Tuning a minibinder against a bacterial Rieske protein

The target is a bacterial Rieske (2Fe-2S) protein: MVSKGVDLGAVEAFADGAVQRVEAGGRGLVVVRHGDVFYVLRDICPHQGARLSDGQVTGQVAECGLGGEAVLERDGEILVCPWHGWQFDLCTGRSLVDGEKNRVRSYPVRIAAGRVLLELD

The starting binder has 90 residues: QHYLLKLNLGGKTTFNKKEREELKKLIRAFLEEEEGLEGVPDEILDKMVNFIESAQRVLKKKKYPPIDFRSESAIAVLQKLAGAYRDYIN

In silico complex, binder last:
């Protein structure tokens, strides 16, 4: 039973590709939906406090060797801060550049009975 | 930071001669100062700029934000280029 999770709403309340702010557990959170996958982070960029919910989803640019074409890896798994373009891994909350020092708190998400459930500490 | 461009490349997917030279200067400075990679041949820097143009095309096709070389958002891409060059010389 996962009844202790914080209920963020019905799955259908979040459009595919949504980047939405929610308030839960006394916290501002950003909910990102990509297909059937949901990500939840604190809605604050650690750099200068921008709301990450004002940002955009992207993928990670990957090299195919010098002289090759760029491809996107992890499409839909990277969130870009709107102010200075810092990029965060939605799975872990870590910055792509310096993830050991620059993180946003990430929360586990479960789907149960059509509801998006968040596990807070 | 002194290696960031002052020019706004926007979402361009093809750079003119001046823009290519400014990007090569930025890339060279980053590689030398942040990655310890000196003496990168100009031919390789041209390949790196070609990669950036390719990345802009991919991002534009997906309607994702372009790489902004006036901000620190470009550092992840520059680190990828450094890694690609290290692989190339090995």
């Amino acid at each position: 039973m996962v009844s202790k999770g914080v209920d963020l709403g019905a799955v259908e309340a979040f459009a595919d590709g949504a980047v939405q702010r929610v308030e839960a557990g006394g916290r501002g959170l950003v909910v990102v939906r990509h297909g059937d996958v949901f990500y939840v982070l604190r809605d604050i960029c650690p750099h200068q406090g921008a709301r990450l919910s004002d940002g955009q989803v992207t993928g990670q640019v990957a090299e195919c060797g010098l002289g090759g074409e760029a491809v996107l890896e992890r499409d839909g798994e990277i969130l870009v801060c709107p102010w200075h373009g810092w990029q965060f891994d939605l799975c872990t909350g870590r910055s792509l550049v310096d993830g050991e020092k620059n993180r946003v708190r990430s929360y586990p998400v479960r789907i149960a009975a059509g509801r998006v459930l968040l596990e807070l500490d | 930071q002194h290696y960031l461009l002052k020019l706004n490349l926007g979402g361009k997917t093809t750079f003119n001669k001046k823009e290519r030279e400014e990007l090569k200067k930025l890339i060279r400075a980053f590689l030398e100062e942040e990655e310890g990679l000196e003496g990168v041949p100009d031919e390789i820097l041209d390949k790196m700029v070609n990669f950036i143009e390719s990345a802009q095309r991919v991002l534009k096709k997906k309607k994702y934000p372009p790489i902004d070389f006036r901000s620190e958002s470009a550092i992840a891409v520059l680190q990828k280029l450094a890694g690609a060059y290290r692989d190339y010389i090995n």

The site combines strands and loops. Target V61, A62, A70 and L72 form a nonpolar patch flanked by acidic E63 and D75, while the target's loops also present L66, H84, L96 and V97. The binder meets this surface with helix 2, helix 3 and the loop between them. Nothing here is measured: all structures and outcomes are computed predictions.

What does S54Y/P65S do to the starting design? Binder S54, in helix 2, hydrogen bonds to the backbone of target A70, and P65, in the binder's loop, rests on target Q56. Predicted binding is weaker, so the edits are dropped. The tyrosine lies against target E69 and A70 and hydrogen bonds to E69, while the new serine bonds to Q56. These contacts may not repay the loss of the bond to A70 and of proline's stiffness.

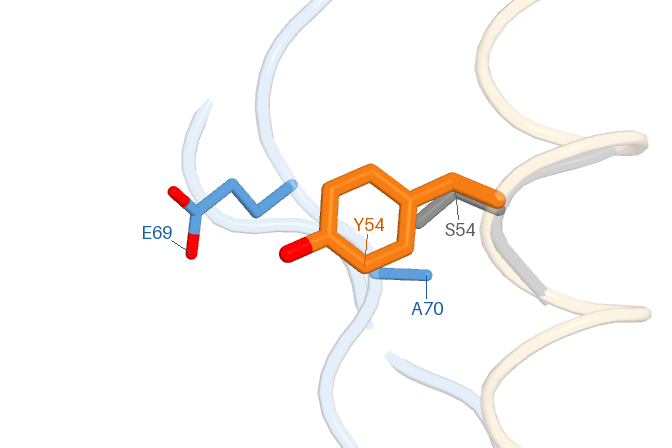
S54Y beside target E69 and A70, with the old side chain gray, the new one orange and target residues blue. The close-ups each come from a single predicted structure, whose polar contacts are dashed; a bond that most other predictions lack is treated as absent in the text.

How does I44V/Y64Q fare? Binder I44, in helix 2, touches target L66. Binder Y64, in the loop, covers target V57, T58, L72 and D75 and hydrogen bonds to D75. Predicted binding is about the same, and the starting design stays. Valine hardly reaches L66, but glutamine keeps T58 and the D75 bond and adds a bond to the backbone of target G59, perhaps making up for the lost packing.

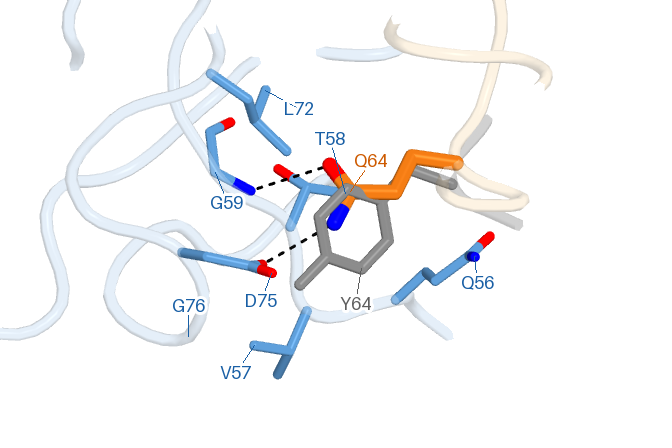
Y64Q near target T58, G59 and D75.

What about F51E/S73E? Binder F51, in helix 2, sits on target V61, A62, E63 and A70, and binder S73, in helix 3, touches target G85. The result is a large predicted loss. Binder E51 keeps only A70, and E73 meets target Q87. Replacing a ring on a nonpolar patch with a negative charge near E63 is the likely cost, though the edits are not separated.

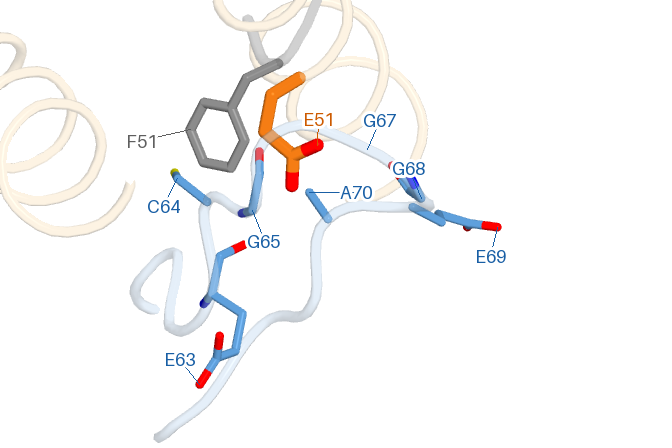
F51E near target E63, E69 and A70.

What happens with E72Y/A84T, both in helix 3? Binder E72 only grazes target H84 and W86, and binder A84 touches target E63. Predicted binding is stronger, and this becomes the best design so far. The tyrosine settles against the target's H84 and W86, with a hydrogen bond between its backbone and that of H84. The threonine hydrogen bonds to E63 and reaches target G65 and L66. Either edit could help by seating the helix more snugly.

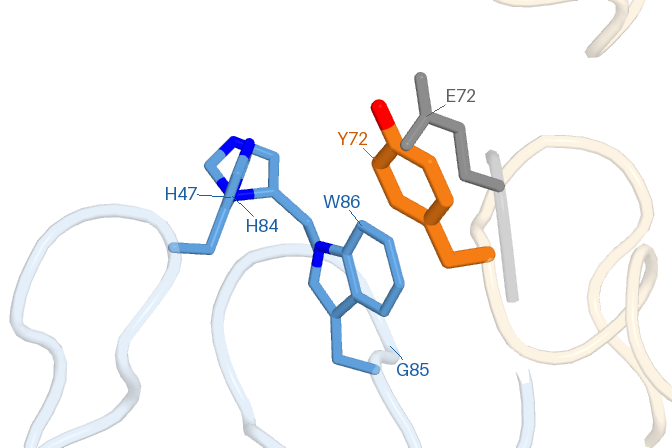
E72Y beside target H47, H84, G85 and W86.

How does that design respond to A76P/K80H, also in helix 3? Binder A76 brushes target Q87, L96 and V97, while binder K80 leans on target Q60. The pair brings a predicted gain and is carried forward. Proline fits against L96 and V97, and histidine contacts target A62 and E63, hydrogen bonding to the E63 backbone. A nonpolar ring plausibly suits the first spot, and a compact hydrogen bond partner the second.

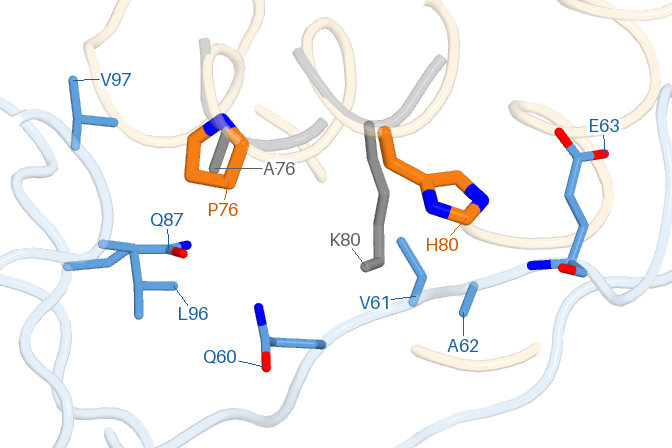
K80H and A76P with target A62, E63, L96 and V97.

What follows from V58M/Y72S? Binder V58, in helix 2, contacts target A70 and L72, and binder Y72 lies on target H84 and W86. The edits are predicted to weaken binding. Methionine adds target V61 and V71 to its contacts, but serine scarcely reaches H84 or W86 and the backbone bond disappears. Uncovering those two rings probably outweighs anything the methionine adds.

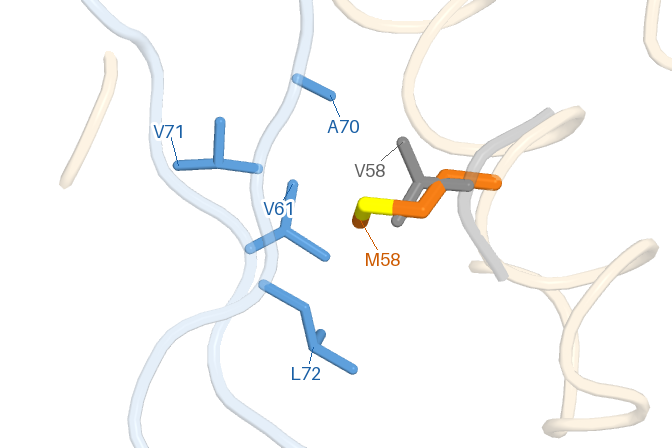
V58M among target V61, A70, V71 and L72.

Where does Y64R/T84A lead? Binder Y64 spans target V57, T58, L72 and D75, and binder T84 contacts target E63, G65 and L66. Predicted binding hardly moves, so neither edit is kept. Arginine retains V57 and T58 and forms a salt bridge with D75, while alanine gives up most of the threonine's contacts. The edits may each be neutral, or they may cancel.

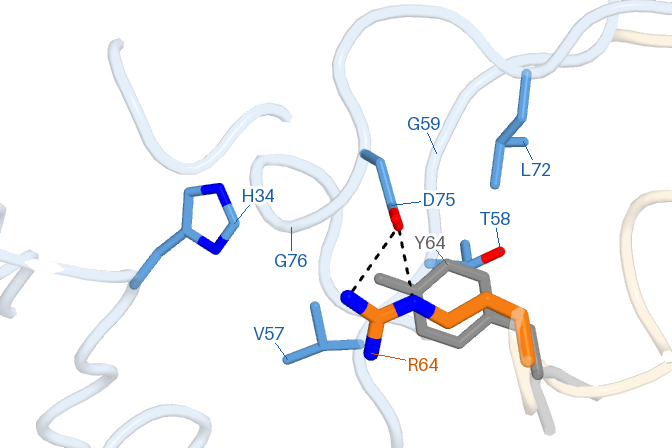
Y64R near target V57, T58 and D75.

What is the effect of F51Q/H80K? Binder F51 covers the patch around target V61, and binder H80 holds target A62 and E63. Predicted binding is weaker. Glutamine leaves V61, A62 and A70, touching target E63 and G67 and bonding to the G65 backbone, while lysine returns to target Q60. Both edits abandon A62, and either could contribute to the loss.

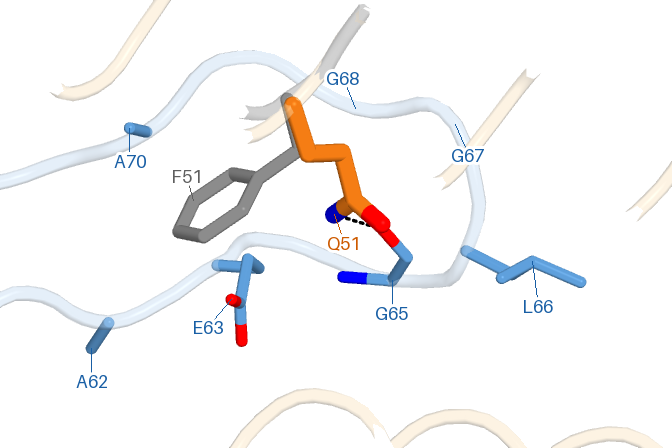
F51Q near target E63, G65 and G67.

How about K62N/Y72H? Binder K62, in helix 2, touches target L72 and forms a salt bridge with target D75, and binder Y72 rests on target H84 and W86. Predicted binding is essentially unchanged, and the pair is set aside. Asparagine keeps L72 without the bridge, suggesting that this bridge is dispensable. The new histidine preserves the backbone bond to H84 and contacts target W86 and V97, apparently standing in for tyrosine.

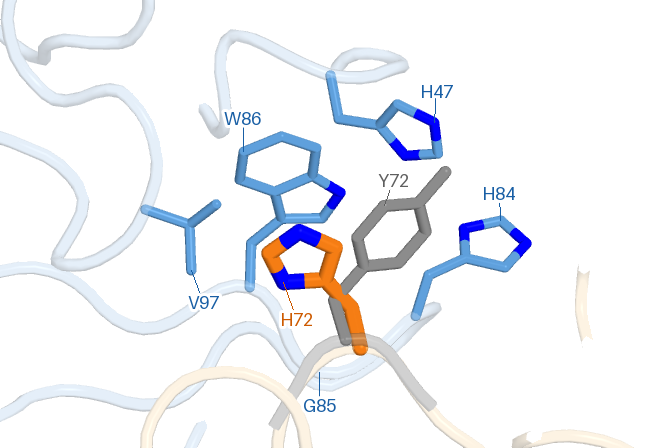
Y72H beside target H84, W86 and V97.

What does K62Y/S73H do? Binder K62 contacts target L72 and D75, while binder S73 touches target G85 and Q87 and shares a backbone hydrogen bond with G85. Predicted binding stays level, so the best design so far stands. Tyrosine keeps L72 but cannot form the salt bridge. Histidine still touches G85 and Q87, with a backbone hydrogen bond now to Q87. Both positions seem to have room for a ring.

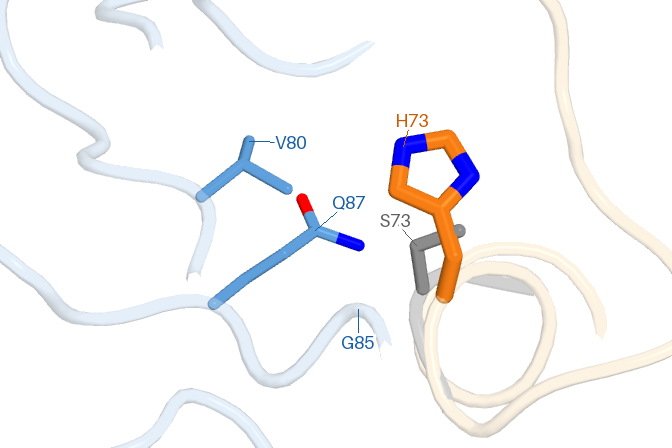
S73H beside target V80, G85 and Q87.

And S54E/Y72M? Binder S54 here hydrogen bonds to target E69 and the A70 backbone, and binder Y72 covers target H84 and W86. There is no clear predicted gain or loss, and neither edit is adopted. Glutamate keeps the bond to A70. Methionine keeps the backbone bond to H84 and lies on target W86 and V97, which suggests that binder position 72 needs packing surface but not necessarily a ring.

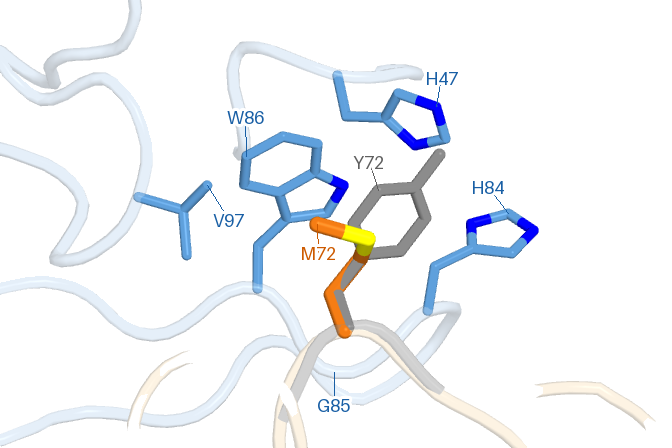
Y72M beside target H84, W86 and V97.

What comes of F51R/Y64L? Binder F51 sits on target V61, A62, E63 and A70, and binder Y64 on target V57, T58, L72 and D75. Predicted binding is much weaker. Arginine forms a salt bridge with E63 and bonds to the A62 backbone but loses V61. Leucine keeps only L72, and binder K62 also loses its bridge to D75. The new charge pair seems a poor trade for the lost packing and the links to D75.

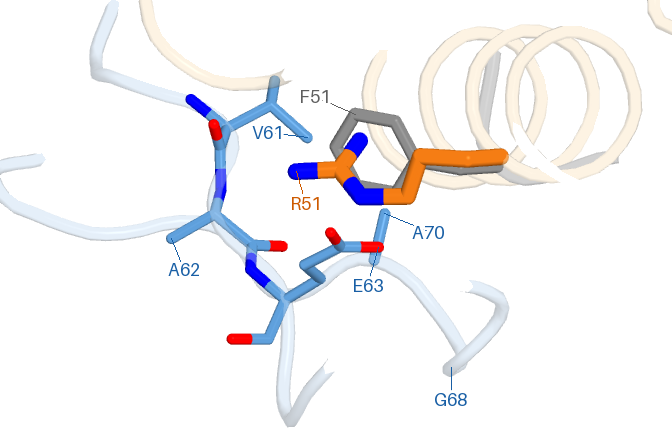
F51R among target V61, A62, E63 and A70.

How does L26M/Y64R turn out? Binder L26, in helix 1, has no lasting contact with the target, while binder Y64 lies across target V57, T58 and L72 and hydrogen bonds to D75. The pair is predicted to strengthen binding and joins the best design so far. Arginine keeps V57 and T58 and takes over the D75 salt bridge from binder K62. Nearby, binder L59 reaches target L72 and binder I67 reaches target V61. The charge pairing may help, but Y64R brings no predicted gain alongside T84A, so it cannot take sole credit. Binder M26 stays off the target, and contacts do not explain any part it plays.

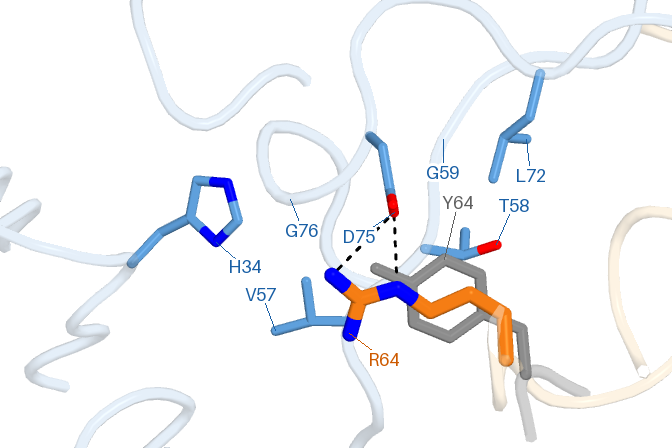
Y64R with target V57, T58, L72 and D75.

What happens with I44E/R64V? Binder I44 touches target L66, and binder R64 contacts target V57 and T58 and pairs with D75. This step gives a predicted loss. Glutamate makes no stable contact, binder M48 also slips off L66, and valine keeps only T58. Both the thinner nonpolar cover on L66 and the missing salt bridge are plausible causes.

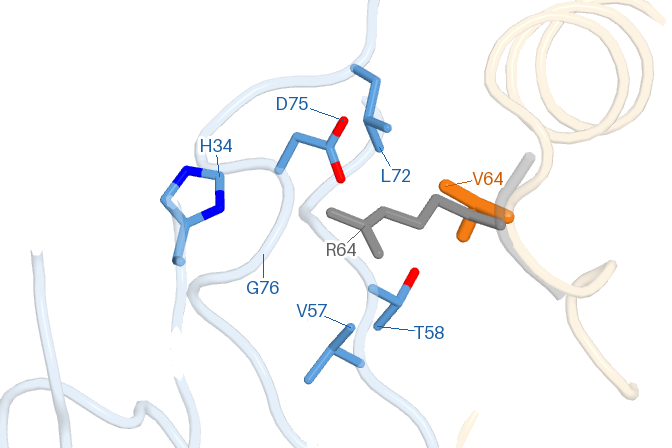
R64V near target V57, T58 and D75.

What about F51V/S73Y? Binder F51 covers target V61, A62, E63 and A70, and binder S73 hydrogen bonds to target G85 and touches Q87. Predicted binding weakens. Tyrosine spreads over target V80, G85 and Q87, but valine touches only target E63 and G67. Although nonpolar, valine is probably too short to cover the patch.

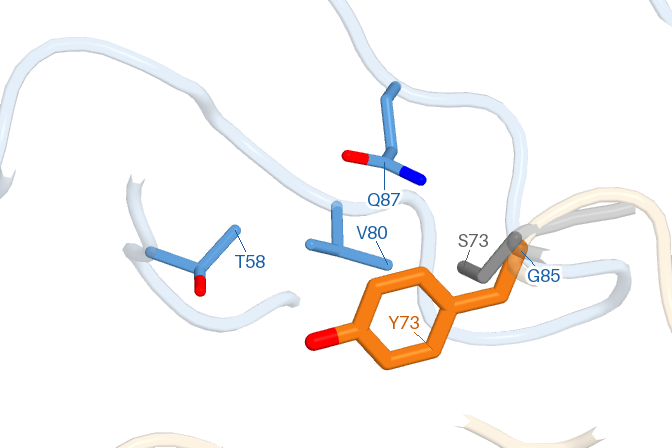
S73Y beside target V80, G85 and Q87.

How does I67M/L81G fare? Binder I67, in the loop, touches target V61, and binder L81, in helix 3, only skims target E63. The predicted loss is large. Methionine still meets V61 and glycine has no regular target contact, so the direct contacts explain little. Glycine may destabilize the helix and remove support within the binder, which would fit binder M48 and A55 losing target L66 and V61, respectively.

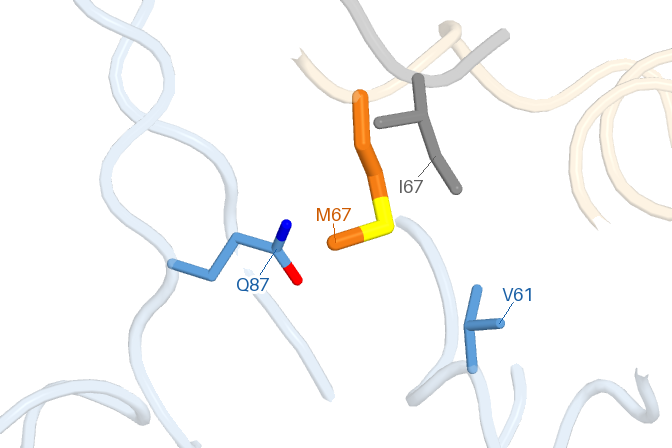
I67M near target V61 and Q87.

Where does L59S/R64E lead? Binder L59, in helix 2, lies on target V61 and L72, and binder R64 pairs with target D75. Predicted binding is far weaker. Serine loses both nonpolar contacts, while glutamate hydrogen bonds to target T58 but puts a negative charge close to D75. Lost packing and repulsion probably add up.

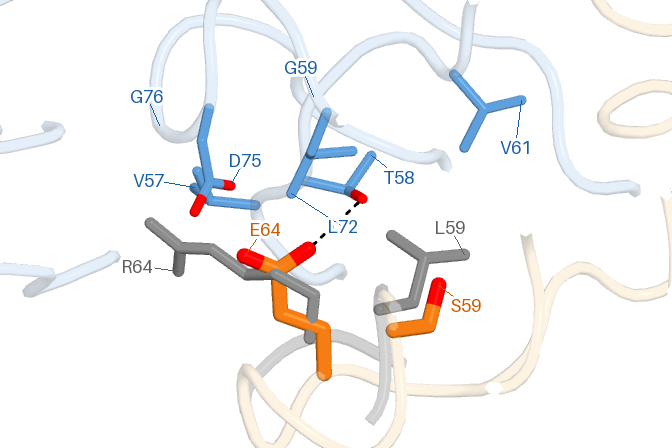
R64E and L59S with target T58, V61, L72 and D75.

What does F51Y/R64K do? Binder F51 rests on target V61, A62, E63 and A70, and binder R64 contacts target V57, T58 and D75. The pair is predicted to weaken binding. Tyrosine swaps packing against V61 for a hydrogen bond to its backbone. Lysine keeps the salt bridge but moves from V57 and T58 to target L72. At one or both positions, exact shape seems to matter as well as chemical class.

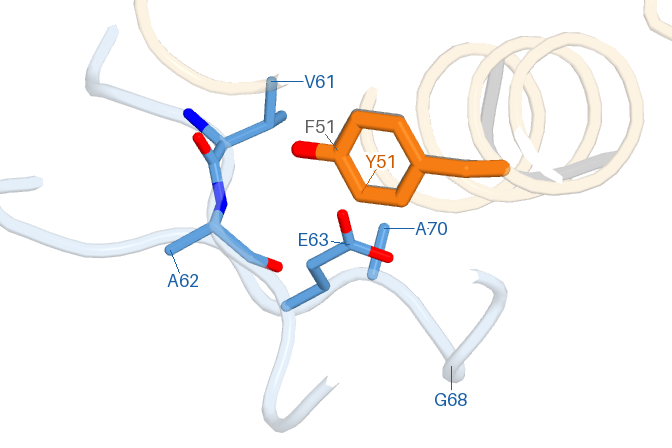
F51Y among target V61, A62, E63 and A70.

The best design overall carries L26M/Y64R/E72Y/A76P/K80H/A84T. Its predicted binding is far stronger than that of the start, and its interface is modelled with confidence.

Its sequence is: QHYLLKLNLGGKTTFNKKEREELKKMIRAFLEEEEGLEGVPDEILDKMVNFIESAQRVLKKKKRPPIDFRSYSAIPVLQHLAGTYRDYIN

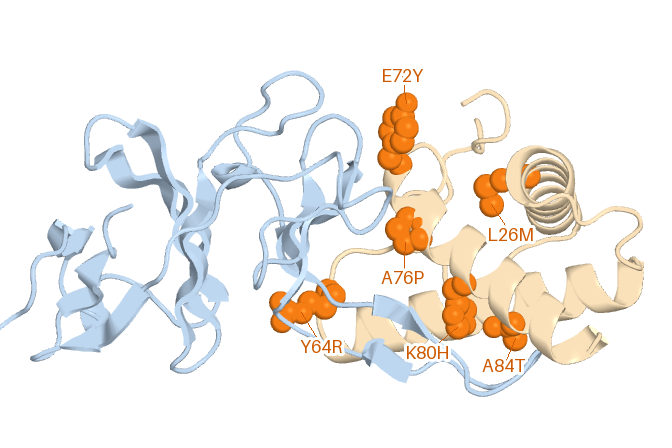
The final complex, with the target pale blue, the binder pale orange and side chains that differ from the start as orange spheres.

What does this target want from a binder? Since the edits come in pairs, the lessons for single positions are inferences. The predictions favor nonpolar cover for target V61, A62, A70 and L72, supplied by binder F51 with A55, V58, L59 and I67, and for target L66, supplied by binder I44, M48 and Y88. Every step that replaces F51 gives weaker predicted binding. At binder position 64, they favor a side chain that lies on target T58 and bonds to D75, with arginine in the best design.

Along binder helix 3, the predictions favor a sizeable uncharged residue at 72 against target W86, whether tyrosine, histidine or methionine. They also favor P76 against target L96 and V97, together with H80 and T84 beside target E63. Binder positions 62 and 73 look more forgiving. The choices to avoid are charged, polar or small residues at binder position 51, acidic or purely aliphatic ones at 64, serine at 59 or 72, and probably glutamate at 44 and glycine at 81.